Scientist: How does a nanobody grip a mostly helical surface where greasy side chains lie among charged ones? The target is a type II toxin-antitoxin system RelE/ParE family toxin from Macrococcus bohemicus.

Target sequence: MLYRITYSELAKQEIENIFNYIVYDLKNVKAAIDLRNNINRKFKSLKQFPYAYPIYKTQKDLEEEYRILVVNNYLLFYIVDDANKKISIERVIYRRKKLD

Starting nanobody: QVQLVESGGGLVQAGGTLKLSCAASGSISRLFQMAWYRQAPGKQRELVASIFIQGSTKYADSVKGRFTISKDNAENTLYLRMNSLKPEDTAVYYCKAAKFGILGDLEYWGQGTQVTVSS

This is the structural model for those sequences.
């Protein structure tokens, strides 16, 4: 059974702002379509293998176990709700540096 | 909530010219894509031509060199100029508008206008 993916309200705003910038400010149709397609491709795999990506390690005391999915230059922080077969995208953040 | 109304269809002899218009209920300058589709009897709806927010265009192979898509942001109108019409161009022509969406485009469709090309 495949997990379903949802966005938190904050992550929804973050991804919308990213695409609004690419589409309306830059008018870069190719980049907008490519990023959407890359996200969808990664999400197809994530729905089947929700634990495939690394746990986000931080010194901060976080309430949930966050995992990081990388798409292009963006970090998608997500949590897995195994009881409800749900993946929640909690943040979408531009990566200033590539992760090692 | 984009409403689209097509006009300019009709009966024309082969080799003739028609100009279709699609009036939008709101601003088209921020629409990700607008397009013309057509559907002939017994066939599936097919793309004819599209224009993206930055002005790039695409055409079906069957209409390249004969049809021209354009838009007027000030009049919120999409156009299709059809030259050298052939009987196989006979179809209902539909206007489409699309807003960019994270999960896929949000699409809006007109009711269509009939184009009939006699031989």
């Amino acid at each position: 059974m495949l997990y379903r993916i949802t966005y938190s309200e904050l992550a929804k705003q973050e991804i919308e702002n990213i695409f609004n910038y690419i589409v309306y400010d830059l008018k870069n149709v190719k980049a907008a379509i490519d990023l959407r397609n890359n996200i969808n491709r990664k999400f197809k795999s994530l729905k089947q293998f929700p634990y495939a990506y690394p746990i986000y390690k931080t010194q901060k005391d976080l309430e949930e176990e966050y995992r990081i999915l990388v798409v292009n230059n963006y970090l998608l922080f997500y949590i897995v709700d195994d009881a409800n077969k749900k993946i929640s995208i909690e943040r979408v953040i531009y990566r200033r540096k590539k992760l090692d | 909530q984009v409403q689209l109304v097509e006009s300019g269809g009709g009966l024309v002899q082969a080799g003739g010219t028609l100009k279709l218009s699609c009036a939008a209920s709101g601003s088209i300058s921020r629409l990700f894509q607008m397009a013309w589709y057509r559907q002939a009897p017994g066939k599936q709806r097919e793309l004819v031509a599209s224009i993206f927010i930055q002005g790039s265009t695409k055409y079906a192979d069957s209409v390249k060199g004969r049809f021209t898509i354009s838009k007027d942001n000030a009049e919120n109108t999409l156009y299709l100029r059809m030259n050298s019409l052939k009987p196989e161009d006979t179809a209902v022509y539909y206007c489409k508008a699309a807003k960019f969406g994270i999960l896929g485009d949000l699409e809006y469709w007109g009711q269509g206008t009939q184009v009939t090309v006699s031989s």

Colleague: It has to cover the greasy parts without stranding the charges. Every structure and outcome here is computed, with nothing measured in a lab. Numbering runs sequentially along each chain, not by an antibody scheme. Replacements are always in the binder, and each mutant is compared with its parent, the best design so far.

Scientist: In CDR2, I53 rests against target Y24. How does I53→V affect recognition?

Colleague: Predicted recognition suffers. Valine only grazes target V23, Y24, K27 and V29, so in this parent it probably lacks the reach to pack well.

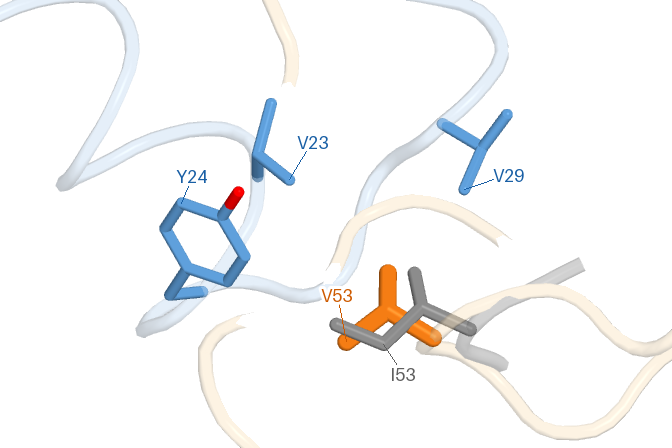
I53→V near target V23, Y24 and V29, with the old side chain gray, the new one orange and target residues blue. Dashes in these pictures mark polar contacts in a single prediction; a bond that most other predictions lack is treated as absent in the text.

Scientist: L103 in CDR3 has no steady contact. Does L103→F strengthen binding?

Colleague: Yes, predicted binding strengthens, and this mutant becomes the parent. The phenylalanine meets Y7 on a target strand, suggesting that the larger ring spans a gap that leucine cannot.

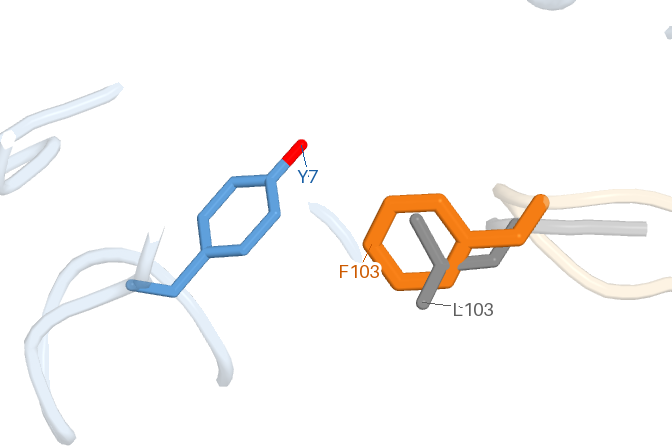
L103→F beside target Y7.

Scientist: F52 in CDR2 touches target V29. In CDR3, G101 makes a backbone hydrogen bond to target R36, and D105 a salt bridge to it. Is combining F52→M, G101→E and D105→Q harmful or helpful?

Colleague: Very harmful, the predictions say. M52 and E101 keep the old contacts, but the salt bridge disappears and binder I102 leaves target Y7. Losing the charge pair may contribute, though no single replacement can be blamed.

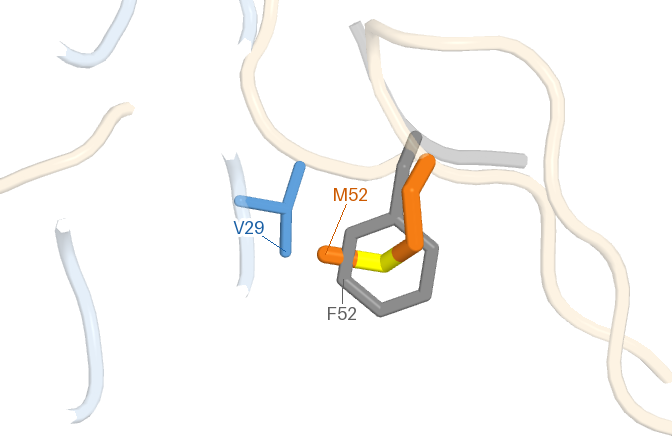
F52→M beside target V29.

Scientist: Back to I53, on target Y24. Would I53→K raise or lower binding?

Colleague: Lower it sharply, by prediction. No reliable bound arrangement emerges, so there are no contacts to read. Lysine may bring an unwelcome charge to a greasy spot near target K27.

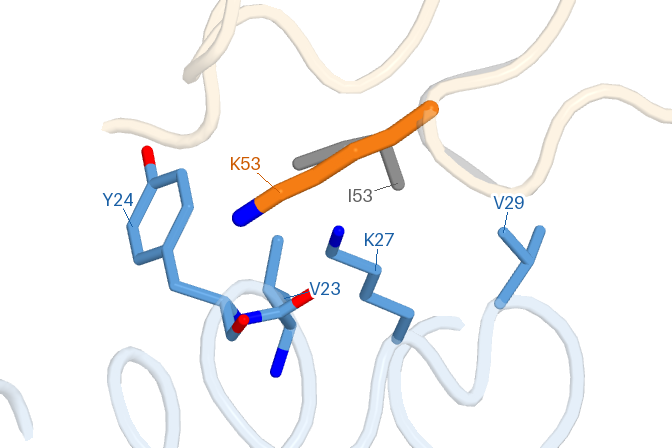
I53→K, laid onto the parent's pose, with target V23, Y24, K27 and V29.

Scientist: F32 in CDR1 covers target V23, V29 and I33, while F52 touches target V29 and G101 bonds to target R36. What do F32→Y, F52→M and G101→Y do to recognition?

Colleague: It suffers badly in the prediction, and the binder's placement becomes uncertain. A buried hydroxyl at 32 or a bulky ring at 101 could be responsible, but the effects cannot be separated.

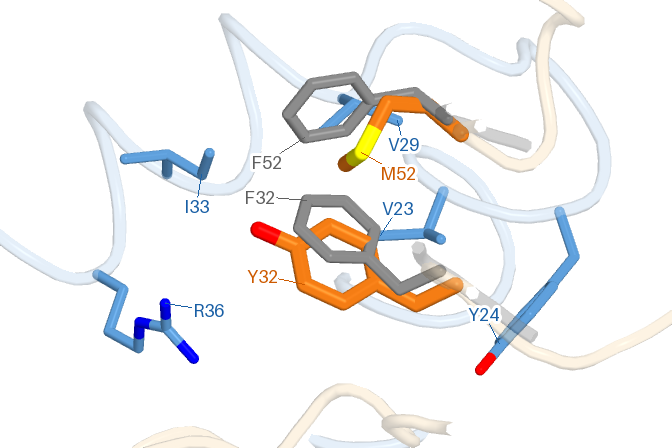
F32→Y and F52→M with target V23, Y24, V29, I33 and R36.

Scientist: Q54 in CDR2 leans on target V29. Does Q54→R strengthen binding?

Colleague: No, predicted binding gets far weaker, with no trustworthy pose. Arginine may be too large here, or its charge may sit poorly near target K27.

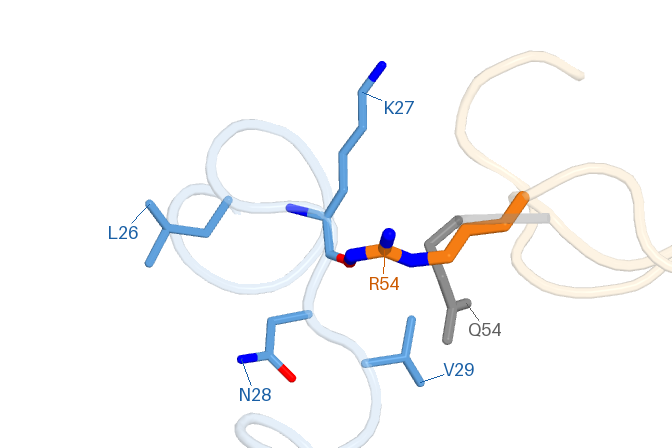
Q54→R with target L26, K27, N28 and V29.

Scientist: And Q54→Y, at that same contact with target V29: harmful or helpful?

Colleague: Very harmful, apparently, and the modelled complex is again unsettled. Since tyrosine is neutral, bulk is a likelier common explanation than charge.

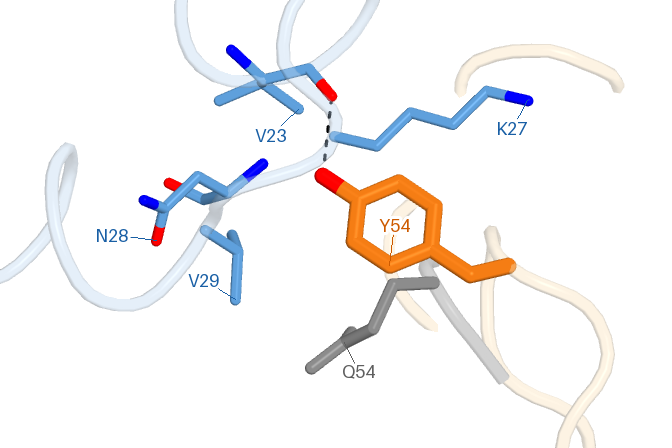
Q54→Y with target V23, K27, N28 and V29.

Scientist: F32 covers target V23, V29 and I33, and I102 in CDR3 touches target Y7, I15 and F19. Would F32→L with I102→T raise or lower binding?

Colleague: It is expected to lower it. L32 keeps only target V29, and T102 meets target I15, E16 and F19. The pose shifts: binder F52, I53 and Q54 lose their packing, F100 gains target I33, and binder R30 approaches the like charge of target K27. The smaller or more polar side chains probably support the original fit less well.

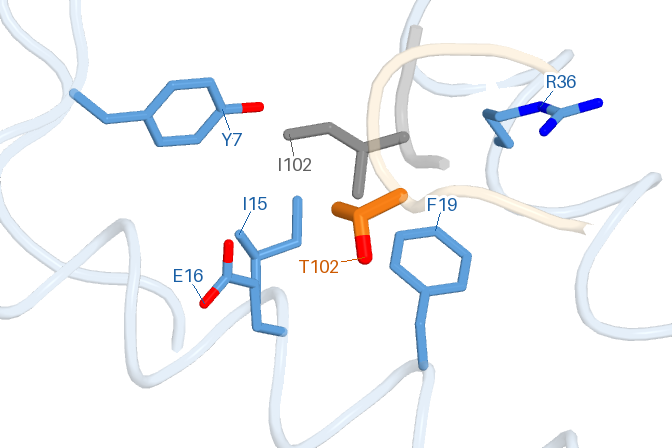
I102→T with target Y7, I15, E16, F19 and R36.

Scientist: With I102 on target Y7, I15 and F19, and G104 just brushing target R36, how do I102→Y and G104→N affect recognition?

Colleague: Computed recognition suffers. Y102 reaches target I15, F19, R36 and I39, and binder F103 gains target I15. But N104 finds no lasting partner, and G101 loses its bond to target R36. Either the hydroxyl or the loss of a flexible glycine might disturb the loop.

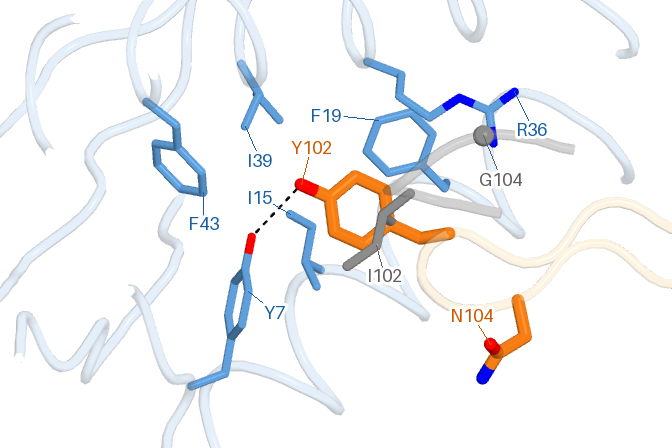
I102→Y and G104→N with target Y7, I15, F19, R36, I39 and F43.

Scientist: R30 in CDR1 and I53 both lie against target Y24. Does R30→L with I53→Y strengthen binding?

Colleague: No, modelled binding is much weaker, without a dependable pose. Two partners of target Y24 change at once, which plausibly spoils the fit around its ring.

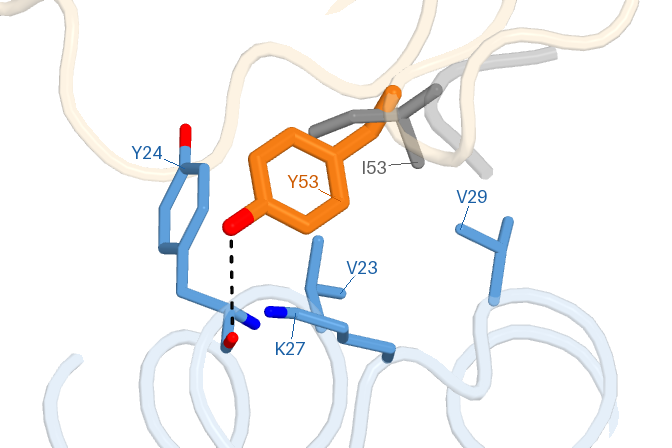
I53→Y with target V23, Y24, K27 and V29.

Scientist: G101 has that backbone bond to target R36. Is G101→R alone harmful or helpful?

Colleague: Harmful, according to the prediction. The bond survives, but binder F32 loses target V23, and I102 trades target Y7 for I39. Adding a side chain may nudge the loop, which would fit the other mutants that replace this glycine.

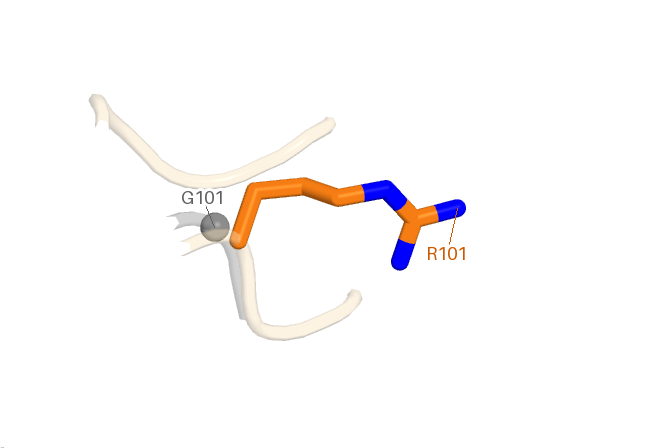
G101→R, with no target residue close enough to draw.

Scientist: F32 sits on target V23, V29 and I33, and D105 pairs with target R36. Would F32→T with D105→E raise or lower binding?

Colleague: Lower it, the predictions suggest. E105 keeps the salt bridge, but T32 holds only target V29, which binder F52 and Q54 release. F100 gains target I33, and I102 swaps target Y7 for E16. As in the F32→L mutant, removing the ring may loosen nearby packing.

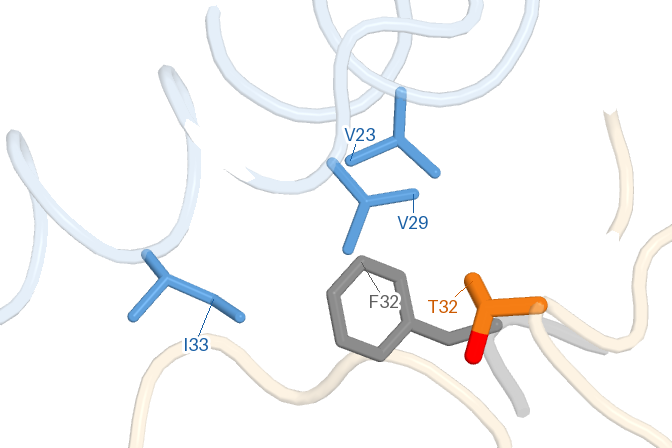
F32→T with target V23, V29 and I33.

Scientist: R30 rests on target Y24, and D105 bridges to target R36. What do R30→K and D105→N do to recognition?

Colleague: Predicted recognition looks essentially the same, so the parent stays. K30 still lies on target Y24, and N105 hydrogen-bonds to target R36. A neutral polar partner seems adequate there.

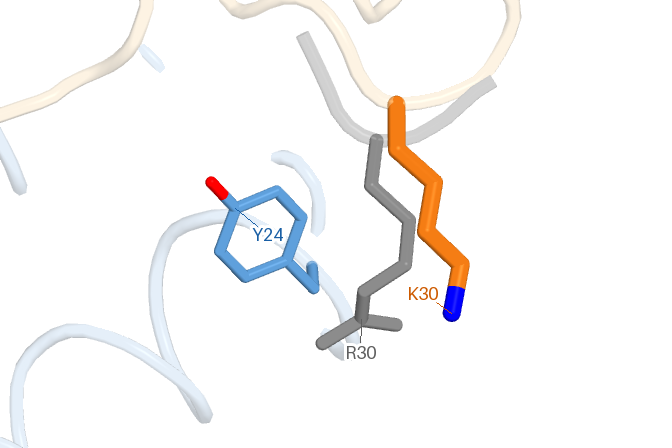
R30→K beside target Y24.

Scientist: F100 in CDR3 contacts target F19, V23, A32 and R36, and I102 contacts target Y7, I15 and F19. Does F100→L with I102→F strengthen binding?

Colleague: Yes, computed binding strengthens, making this the parent. L100 touches target F19 and makes a backbone hydrogen bond to target Y24, while F102 covers target I15, F19, R36 and I39. Binder R30 gains a salt bridge to target D25, I53 reaches target K27, and F103 reaches target K12. In exchange, F32 leaves target V23 and I33, and F52 leaves target V29. Moving the ring along the loop may seat it better, but the credit belongs to the pair.

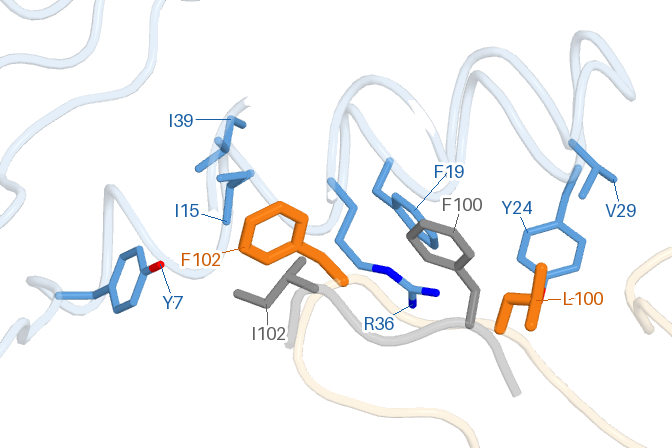
F100→L and I102→F with target Y7, I15, F19, Y24, V29, R36 and I39.

Scientist: I53 now touches target Y24 and K27, G55 in CDR2 has no stable partner, and K99 in CDR3 skims target Y24. Are I53→V, G55→D and K99→R together harmful or helpful?

Colleague: Helpful, by prediction, and all three carry forward. V53 and R99 both press on target Y24, while D55 makes no steady contact. Arginine's broad, flat end may suit the ring. Valine alone is unfavorable in the starting design, so its companions or the changed parent probably matter.

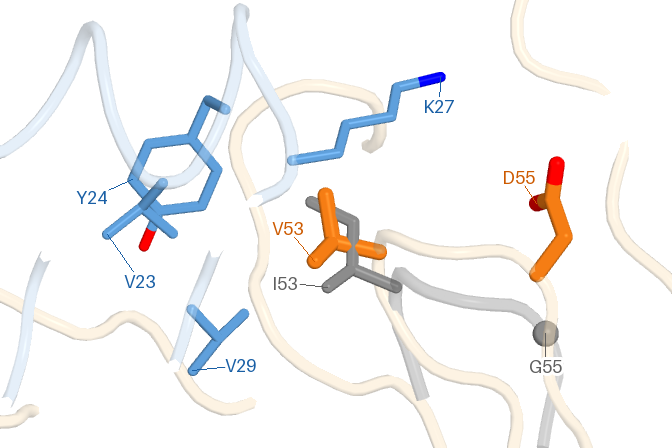
I53→V and G55→D with target V23, Y24, K27 and V29.

Scientist: L31 in CDR1 only brushes target Y24. Would L31→Y raise or lower binding?

Colleague: It is expected to lower it greatly. Tyrosine brushes the same residue, so the contacts don't explain the drop.

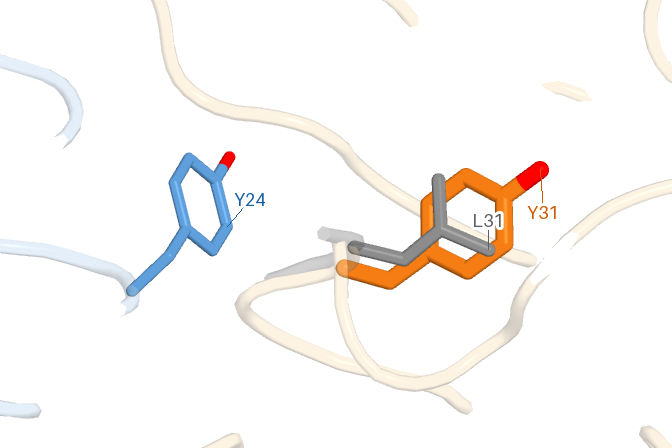
L31→Y beside target Y24.

Scientist: In this parent, Q54 merely grazes target K27 and V29. How does Q54→R affect recognition here?

Colleague: Modelled recognition suffers, although R54 lies along target K27 and hydrogen-bonds to its backbone. The cost of bulk or like charge may outweigh the added contacts.

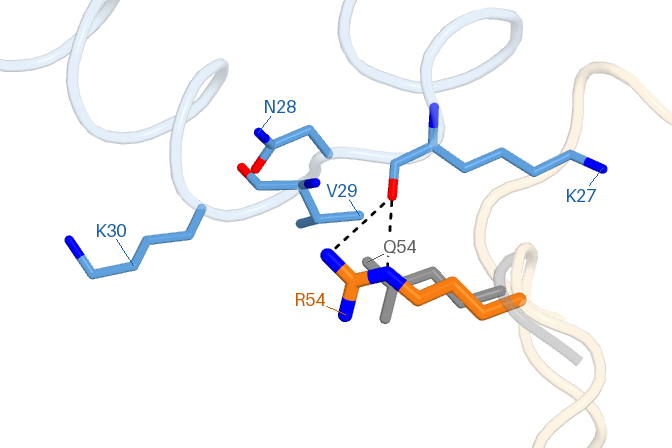
Q54→R with target K27, N28, V29 and K30.

Scientist: F52 no longer has a steady target contact. Does F52→N strengthen binding?

Colleague: No, predicted binding gets weaker. Asparagine has no steady contact either, so the interface offers no explanation. Perhaps the ring supports the binder's own loops.

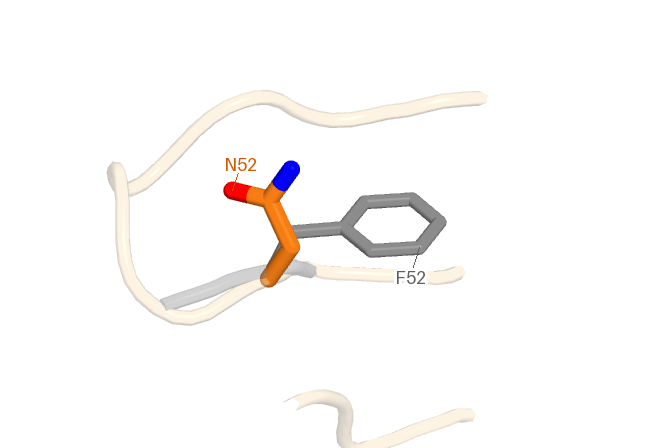
F52→N, with no target residue close enough to draw.

Scientist: Which design comes out best overall?

Colleague: The one carrying I53→V, G55→D, K99→R, F100→L, I102→F and L103→F. It is predicted to be far better than the start, with a confidently modelled interface.

Final nanobody: QVQLVESGGGLVQAGGTLKLSCAASGSISRLFQMAWYRQAPGKQRELVASIFVQDSTKYADSVKGRFTISKDNAENTLYLRMNSLKPEDTAVYYCKAARLGFFGDLEYWGQGTQVTVSS

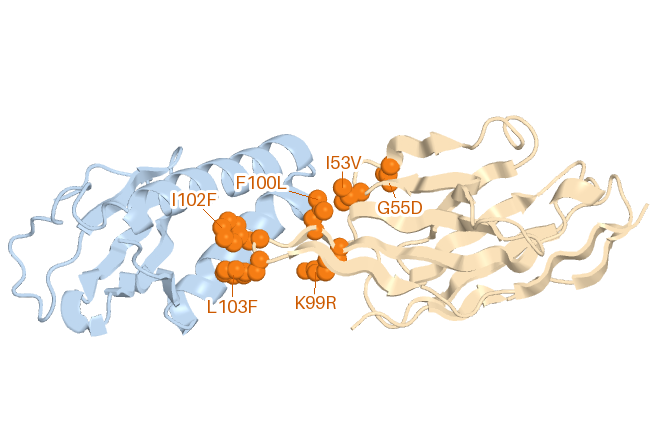
The whole final complex, with the target pale blue, the binder pale orange and side chains that differ from the start as orange spheres.

Scientist: So what does this target want from a binder?

Colleague: The predictions favor a hydrophobic CDR3: leucine at 100 on target F19, phenylalanine at 102 over target I15, F19, R36 and I39, and another at 103 against target Y7, K12, I15 and E16. Only the gain at 103 is isolated by a single replacement.

They also favor surrounding target Y24 with long side chains at 30 and 99 and a compact, branched one at 53, while binder F32 covers target V29. Among the polar contacts, binder R30 pairs with target D25, and target R36 takes a backbone bond from G101 plus a partner at 105, apparently either acidic or hydrogen-bonding.

They disfavor lysine at 53, bulky residues at 54, tyrosine at 31 and replacing G101. Mutants that give up F32 or F52 also fare worse, though F32 never changes alone. Even residues with little target contact, such as binder L31 and F52, look worth keeping.